# Shaping a minibinder for a Leptonema DUF1569 protein

The target is a DUF1569 domain-containing protein from the bacterium Leptonema illini.

Target sequence: MKERRELSFSDYSEVIKEIETLHGQGYRRGGRWTLSQVCRHLSFYFRGSLEGFGFQLPWIVRVTIGRWALNEALKTGTKKPDGGTVKQSLYEPEPDDRAAVDECIELLKRLQKHRGPLYPSALFGDLTIEQWKRVHLNHAAHHLGFLLRP

Its site combines a largely hydrophobic stretch, from F53 to W68, with a polar cluster of H41, Y45, H139 and H143. The binder is a 72-residue miniprotein with three helices.

Starting binder: GASPERFMEDVRAAKSLADVYRAAAKYLREMLQDKKDEYARTGDPNVKIEIEKLHLMIAMVMESLEMELAKQ

Here is the predicted structure of the unmutated complex.
Amino acid sequence: MKERRELSFSDYSEVIKEIETLHGQGYRRGGRWTLSQVCRHLSFYFRGSLEGFGFQLPWIVRVTIGRWALNEALKTGTKKPDGGTVKQSLYEPEPDDRAAVDECIELLKRLQKHRGPLYPSALFGDLTIEQWKRVHLNHAAHHLGFLLRP
Amino acid sequence: GASPERFMEDVRAAKSLADVYRAAAKYLREMLQDKKDEYARTGDPNVKIEIEKLHLMIAMVMESLEMELAKQ
């Protein structure tokens, strides 16, 4: 059974601080992933928004998903994520992979400083910088939530 | 083969965002099979790249589905 805490982030600096705390003080795994695996997974999405994913879902799928996501936001808001199944999650890096943690923090700093539009979401299509921020923060809160303070 | 018409039928029947993600995953898997069949015929490395991209797309959709189901 997975164990998770509820996290909520208002900005990218809060995500950086949480990663730094988990890295420096240690943590107990509530799920299958280490901090490095979480960081590598999040970095894929952060880098994709900054530089492009190199692919998009078929247009008919993207517009359909976008329409439904907007309807949910108008009624109930977006939700807490429960887990990831991206292929990076199957990668088993070294338990102490500082390069993955450092890269994730650097990408978060880039997002924090970024001005102007980001690249389209592979799933949702065009997002504003504010919509991307909410997506990224919710995604980070979900995955970091499986890493429990000692 | 992949059918945009079948995808839209599934979307019209959808009751939730989770159902839309399920329809998307089904459609992408049909596309994946079509590309695998093409690669088997041609050996074209560009088709292999498209297969890899489809695997990533399916993984992203499946993560989104799992996230949506967790809202219960």

All structures and outcomes here are computed rather than measured, reflecting how a structure prediction model rates each interface. Each variant makes replacements in the template, the best binder so far, and is compared with it.

## The hydrophobic loop and the histidine cluster

The first variant pairs L28F with L56E, and predicted affinity is much lower. Binder F28 keeps the leucine's contacts with target L57 and P58 and adds V61, while binder E56 still lies against target F55. A charge beside that aromatic ring may be costly, though either replacement could be responsible.

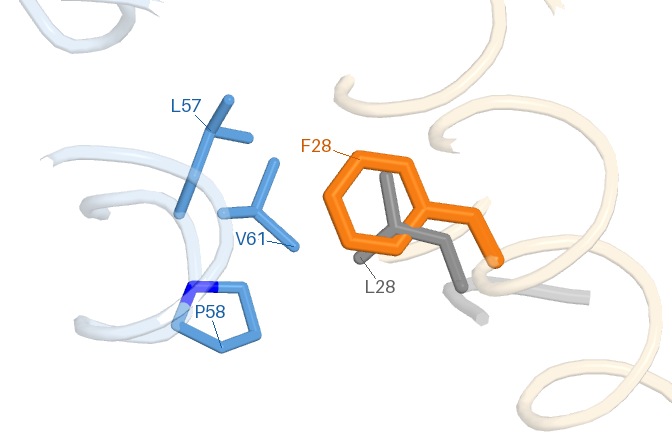
L28F beside target L57, P58 and V61, with the old side chain gray, the new one orange and target residues blue. Dashes in these pictures mark polar contacts in a single prediction; the discussion ignores those that don't recur across predictions.

E63D, in helix 3, gives higher predicted affinity. Like glutamate, aspartate hydrogen-bonds to target H41, Y45, H139 and H143, and binder M60 now also meets target F44. The shorter acid may let the helix settle more snugly. D63 joins the template.

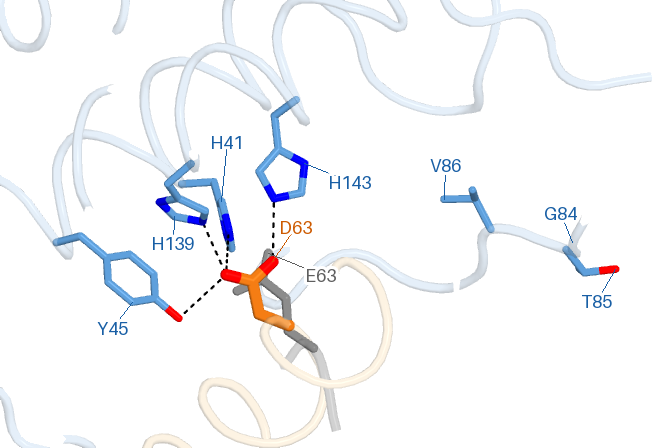
E63D among target H41, Y45, H139 and H143.

One turn along, M67L leaves predicted affinity about the same. Both hydrophobic side chains rest against target H139 and H142, so leucine seems an adequate substitute. The template keeps M67.

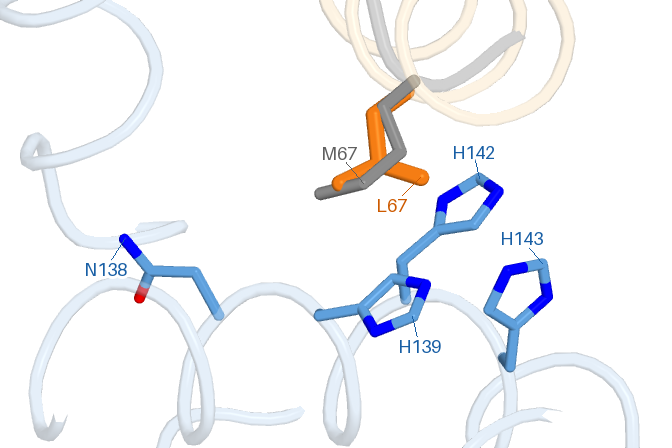
M67L with target N138, H139, H142 and H143.

Combining L56Y and E66I in helix 3 lowers predicted affinity. Tyrosine retains the contacts with target F44 and F55, while isoleucine trades a hydrogen bond to target H142 for packing against G84 and V86. Binder A70 gains a backbone hydrogen bond with target K80. The extra bulk at 56 or the lost polar group at 66 could outweigh that gain.

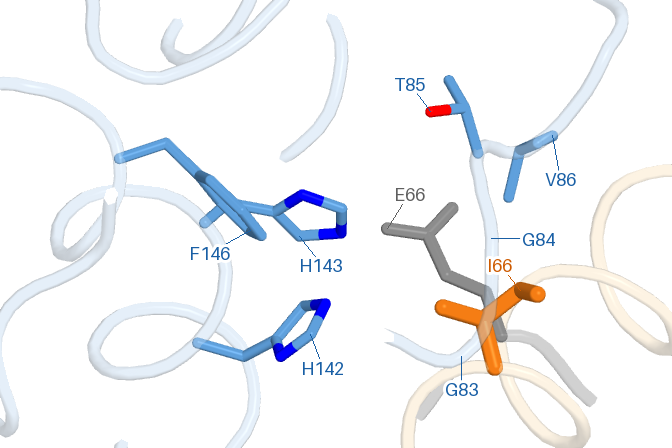
E66I near target G84, V86 and H142.

With L28I in helix 2, predicted affinity holds steady. Isoleucine stays on target P58 and adds L57, and binder A24 reaches target V61. These extra hydrophobic contacts bring no evident benefit, and L28 stays.

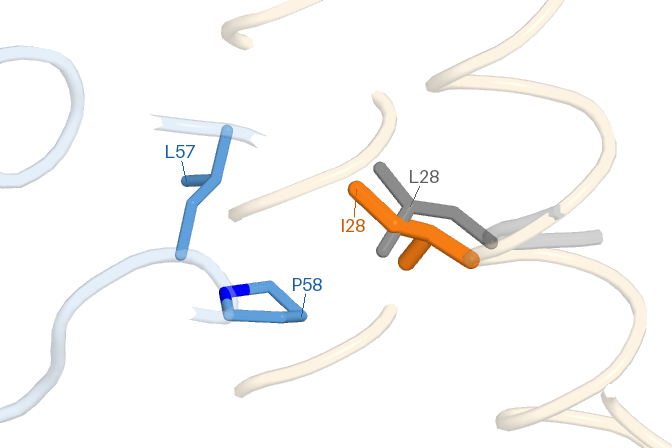
L28I beside target L57 and P58.

## Around target H142 and T64

E66D makes little difference to predicted affinity. The shorter acid gives up the hydrogen bond to target H142 and only grazes that residue, T85, K87 and Q88. The bond therefore looks dispensable, and its loss alone is unlikely to explain the L56Y and E66I result.

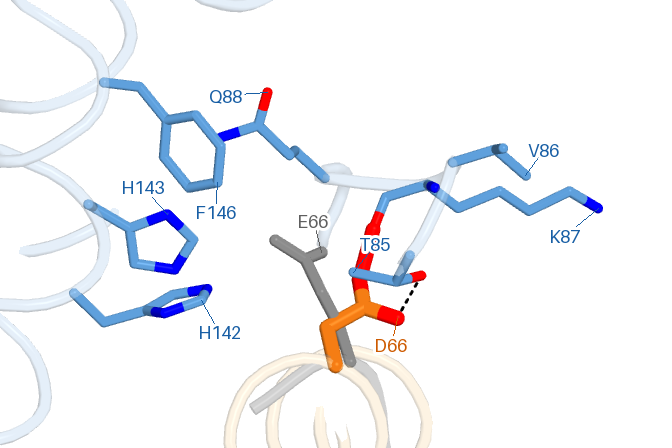
E66D with target T85, K87, Q88 and H142.

When M8I in helix 1 accompanies M67S, predicted affinity is lower. Binder position 8 keeps target I60 but loses T64, and position 67 keeps target H142 but loses H139. Thinner packing at either place is a plausible cause, despite new contacts between binder E66 and target Q88.

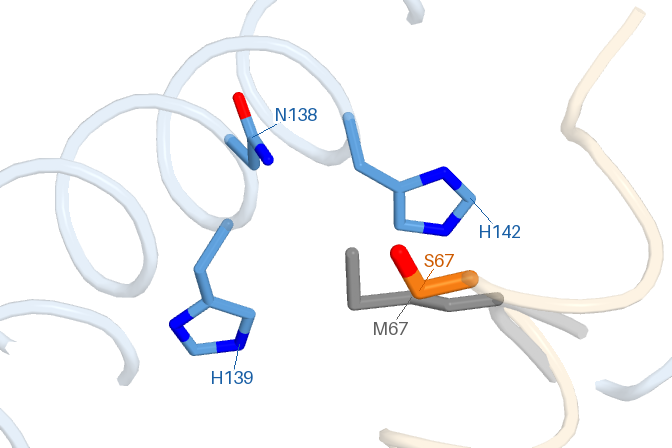
M67S near target N138, H139 and H142.

F7Y together with S64Q raises predicted affinity. In helix 1, tyrosine preserves the ring's packing against target I60, V61 and T64 and adds a hydrogen bond to T64. In helix 3, glutamine lies against target L123, which serine scarcely reaches. Either or both may help, and both enter the template.

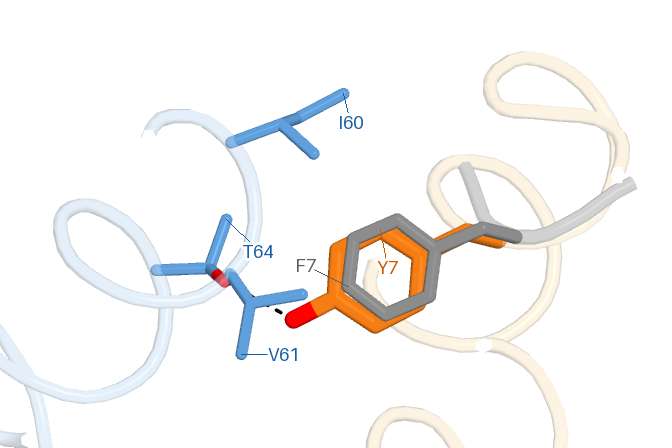
F7Y against target I60, V61 and T64.

## The histidine cluster and its flanks

D63K reverses a charge, and predicted affinity falls sharply. Lysine still touches target H41, but the hydrogen bonds to H41, Y45, H139 and H143 vanish, and binder L56 loses target F44. A long, positive side chain that cannot accept hydrogen bonds seems poorly matched to this cluster.

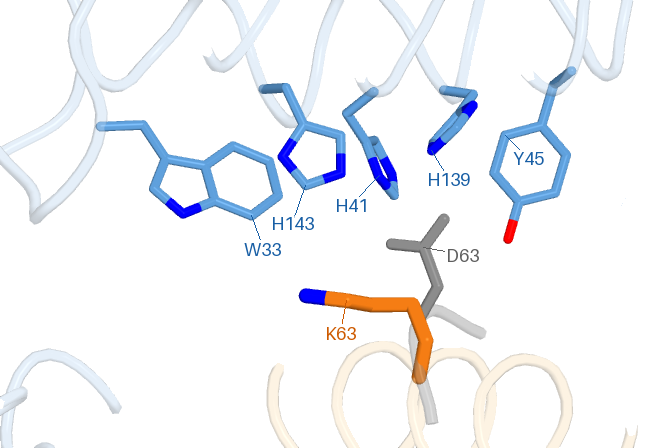
D63K among target H41, Y45, H139 and H143.

A variant carrying K15S and K53Q has essentially unchanged predicted affinity. Binder position 15, in a loop, only brushes target W68, with serine also skimming K75. In helix 3, glutamine leans on target F55 as lysine does, suggesting that this contact needs no positive charge. Neither replacement is kept.

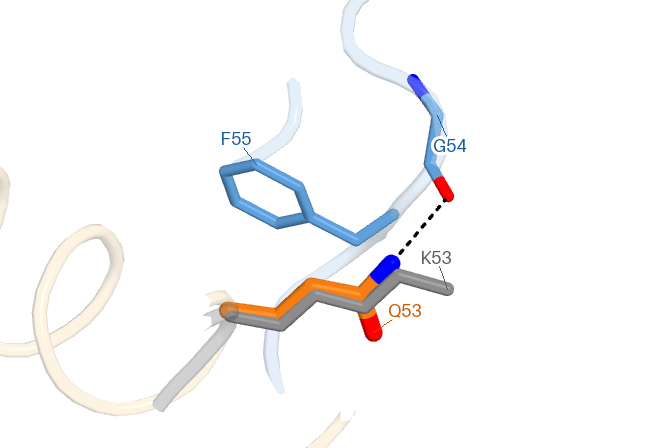
K53Q beside target G54 and F55.

For D63E with K71R, predicted affinity is lower. Glutamate keeps the cluster's hydrogen bonds, but binder M60 loses target F44, mirroring the earlier E63D result. Arginine preserves the salt bridge to target E72 while approaching the like charge of target K79. The longer acid probably contributes, and repulsion may add to the cost.

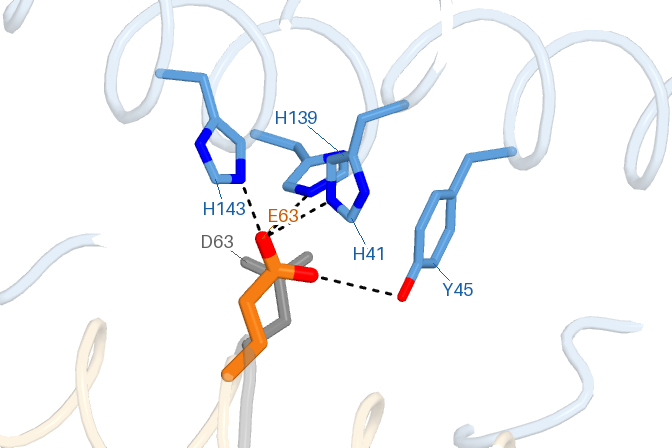
D63E with target H41, Y45, H139 and H143.

Q64R yields about the same predicted affinity. Arginine maintains the contact with target L123 and extends to F124, so the position appears to accommodate a long side chain, charged or neutral. Q64 remains in the template.

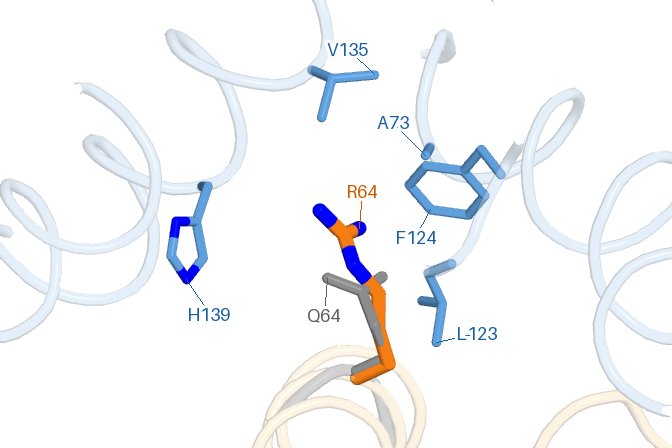
Q64R near target L123 and F124.

Near the end of helix 3, A70V has no clear effect on predicted affinity. Alanine touches target V86, whereas valine meets R4 and H142, apparently an even exchange. The template retains alanine.

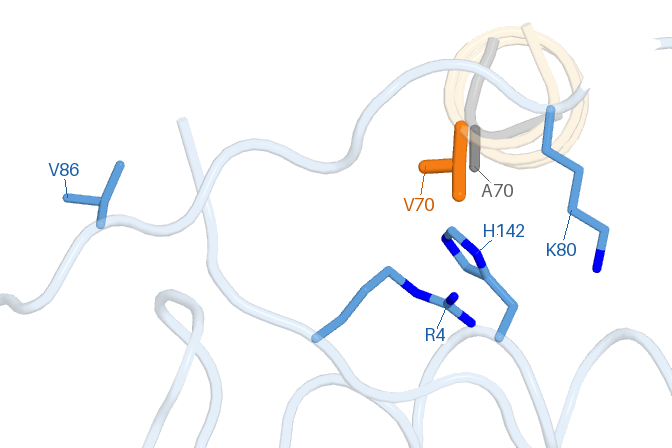
A70V with target R4, K80, V86 and H142.

## The V86 loop and neighboring histidines

On the current template, E66D again leaves predicted affinity level. Here glutamate lies along target V86, K87 and Q88 and hydrogen-bonds to the backbone of S89. Aspartate keeps only V86, suggesting that the other loop contacts contribute little. E66 stays.

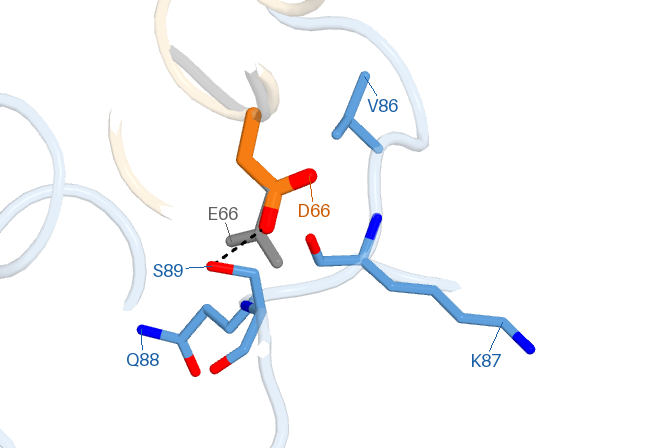
E66D beside target V86, K87, Q88 and S89.

Pairing D63S with E66M brings predicted affinity down. Serine loses the cluster's hydrogen bonds and hardly reaches target H41, Y45 and H139, while methionine retains only target V86. Since E66D sheds the same loop contacts without penalty, D63S is the likelier cause, although it is not tested alone.

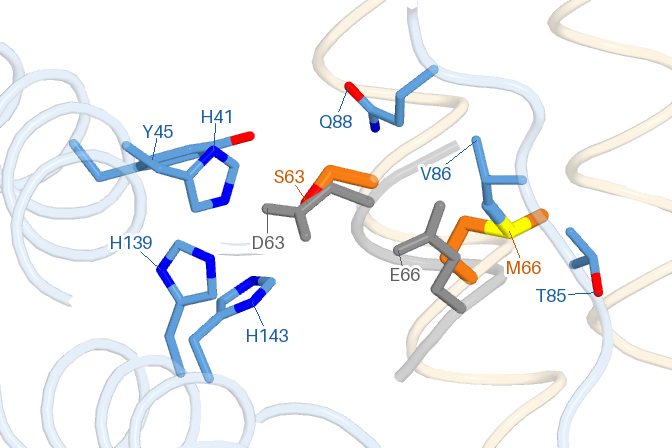
D63S and E66M with target H41, Y45, V86, H139 and H143.

## From the W68 helix to the polar cluster

S16A and V20I together leave predicted affinity much as it is. The binder's loop residue 16 has only glancing contact with target W68 either way. In helix 2, isoleucine covers target I65 and W68 just as valine does, so its extra carbon finds no new partner. The template is unchanged.

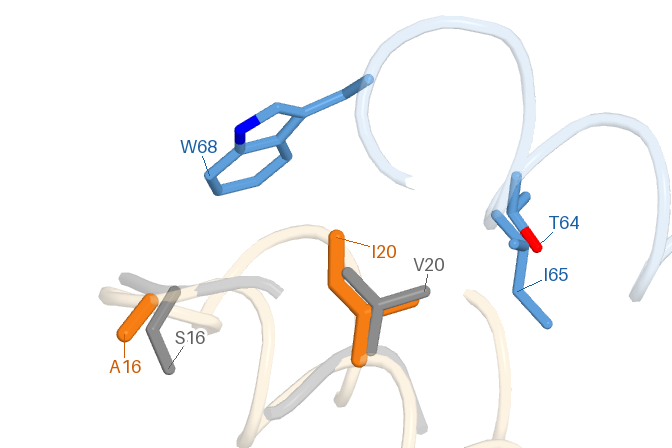
V20I and S16A near target T64, I65 and W68.

With Y27R and E66K, predicted affinity is lower. Binder Y27, in helix 2, rests on target P58, I60 and V61, whereas arginine merely grazes V61. Lysine at 66 gives up the loop contacts and sits near the positive charge of target R32. Lost hydrophobic packing and repulsion are both plausible causes.

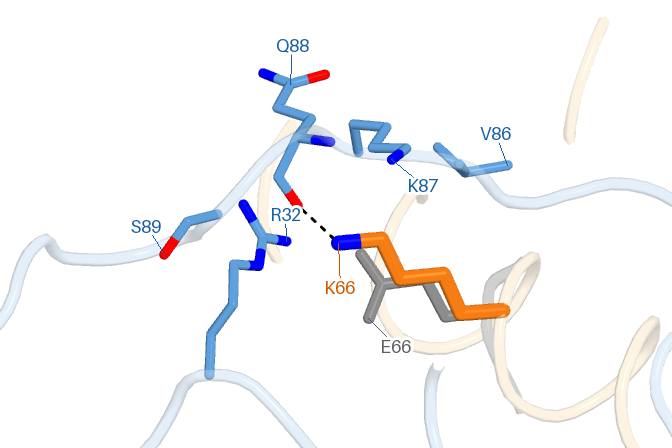
E66K with target R32, V86, K87, Q88 and S89.

D63Y results in far lower predicted affinity. Tyrosine touches target H41 but makes none of aspartate's hydrogen bonds. Both it and lysine fare worse than the serine-containing variant, suggesting that bulk adds to the cost of removing the acid.

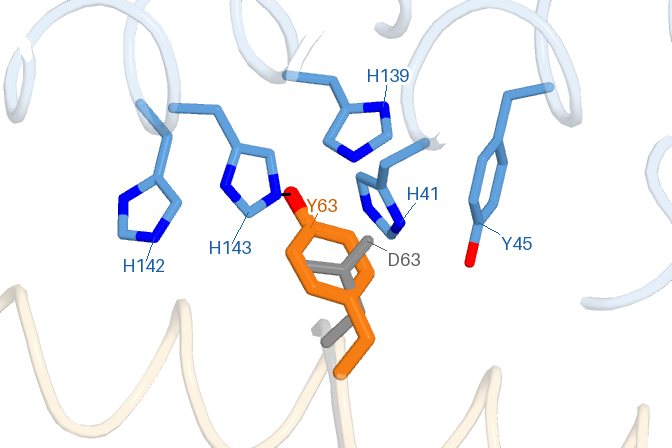
D63Y among target H41, Y45, H139, H142 and H143.

## The whole interface

The best design overall carries F7Y, E63D and S64Q. Its predicted affinity is much higher than the starting binder's, and its interface is modelled with confidence.

Final binder: GASPERYMEDVRAAKSLADVYRAAAKYLREMLQDKKDEYARTGDPNVKIEIEKLHLMIAMVMDQLEMELAKQ

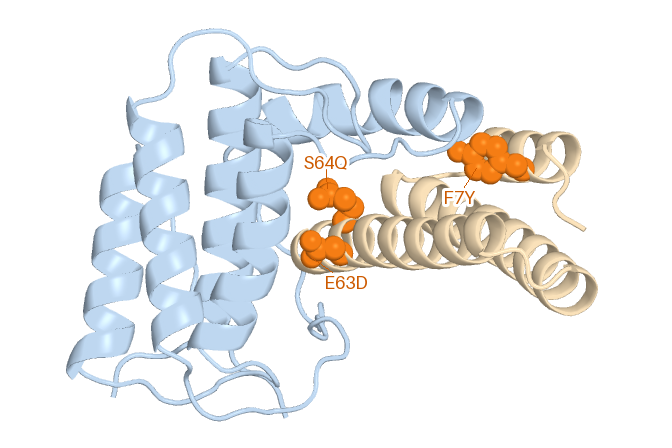
The final complex, with the target pale blue, the binder pale orange and side chains that differ from the start as orange spheres.

Above all, the predictions favor a short acid at binder position 63, hydrogen-bonded to target H41, Y45, H139 and H143. Aspartate is preferred to glutamate, and lysine and tyrosine are strongly disfavored.

The favored design surrounds that anchor with hydrophobic packing. Binder L56, M57 and M60 gather around target F55, binder Y27, L28 and M31 cover target P58, and binder L17 and V20 meet target W68, though several of these positions are never varied. Methionine or leucine suits position 67. Tyrosine at 7 and glutamine at 64 are favored as a pair, with arginine about equally good at 64.

Paired replacements suggest, less firmly, avoiding charge at binder positions 27 and 56, reduced packing at 8 and 67, and positive groups close to target R32 or K79. Simply adding contacts, as L28I and Q64R do, is not enough to raise predicted affinity.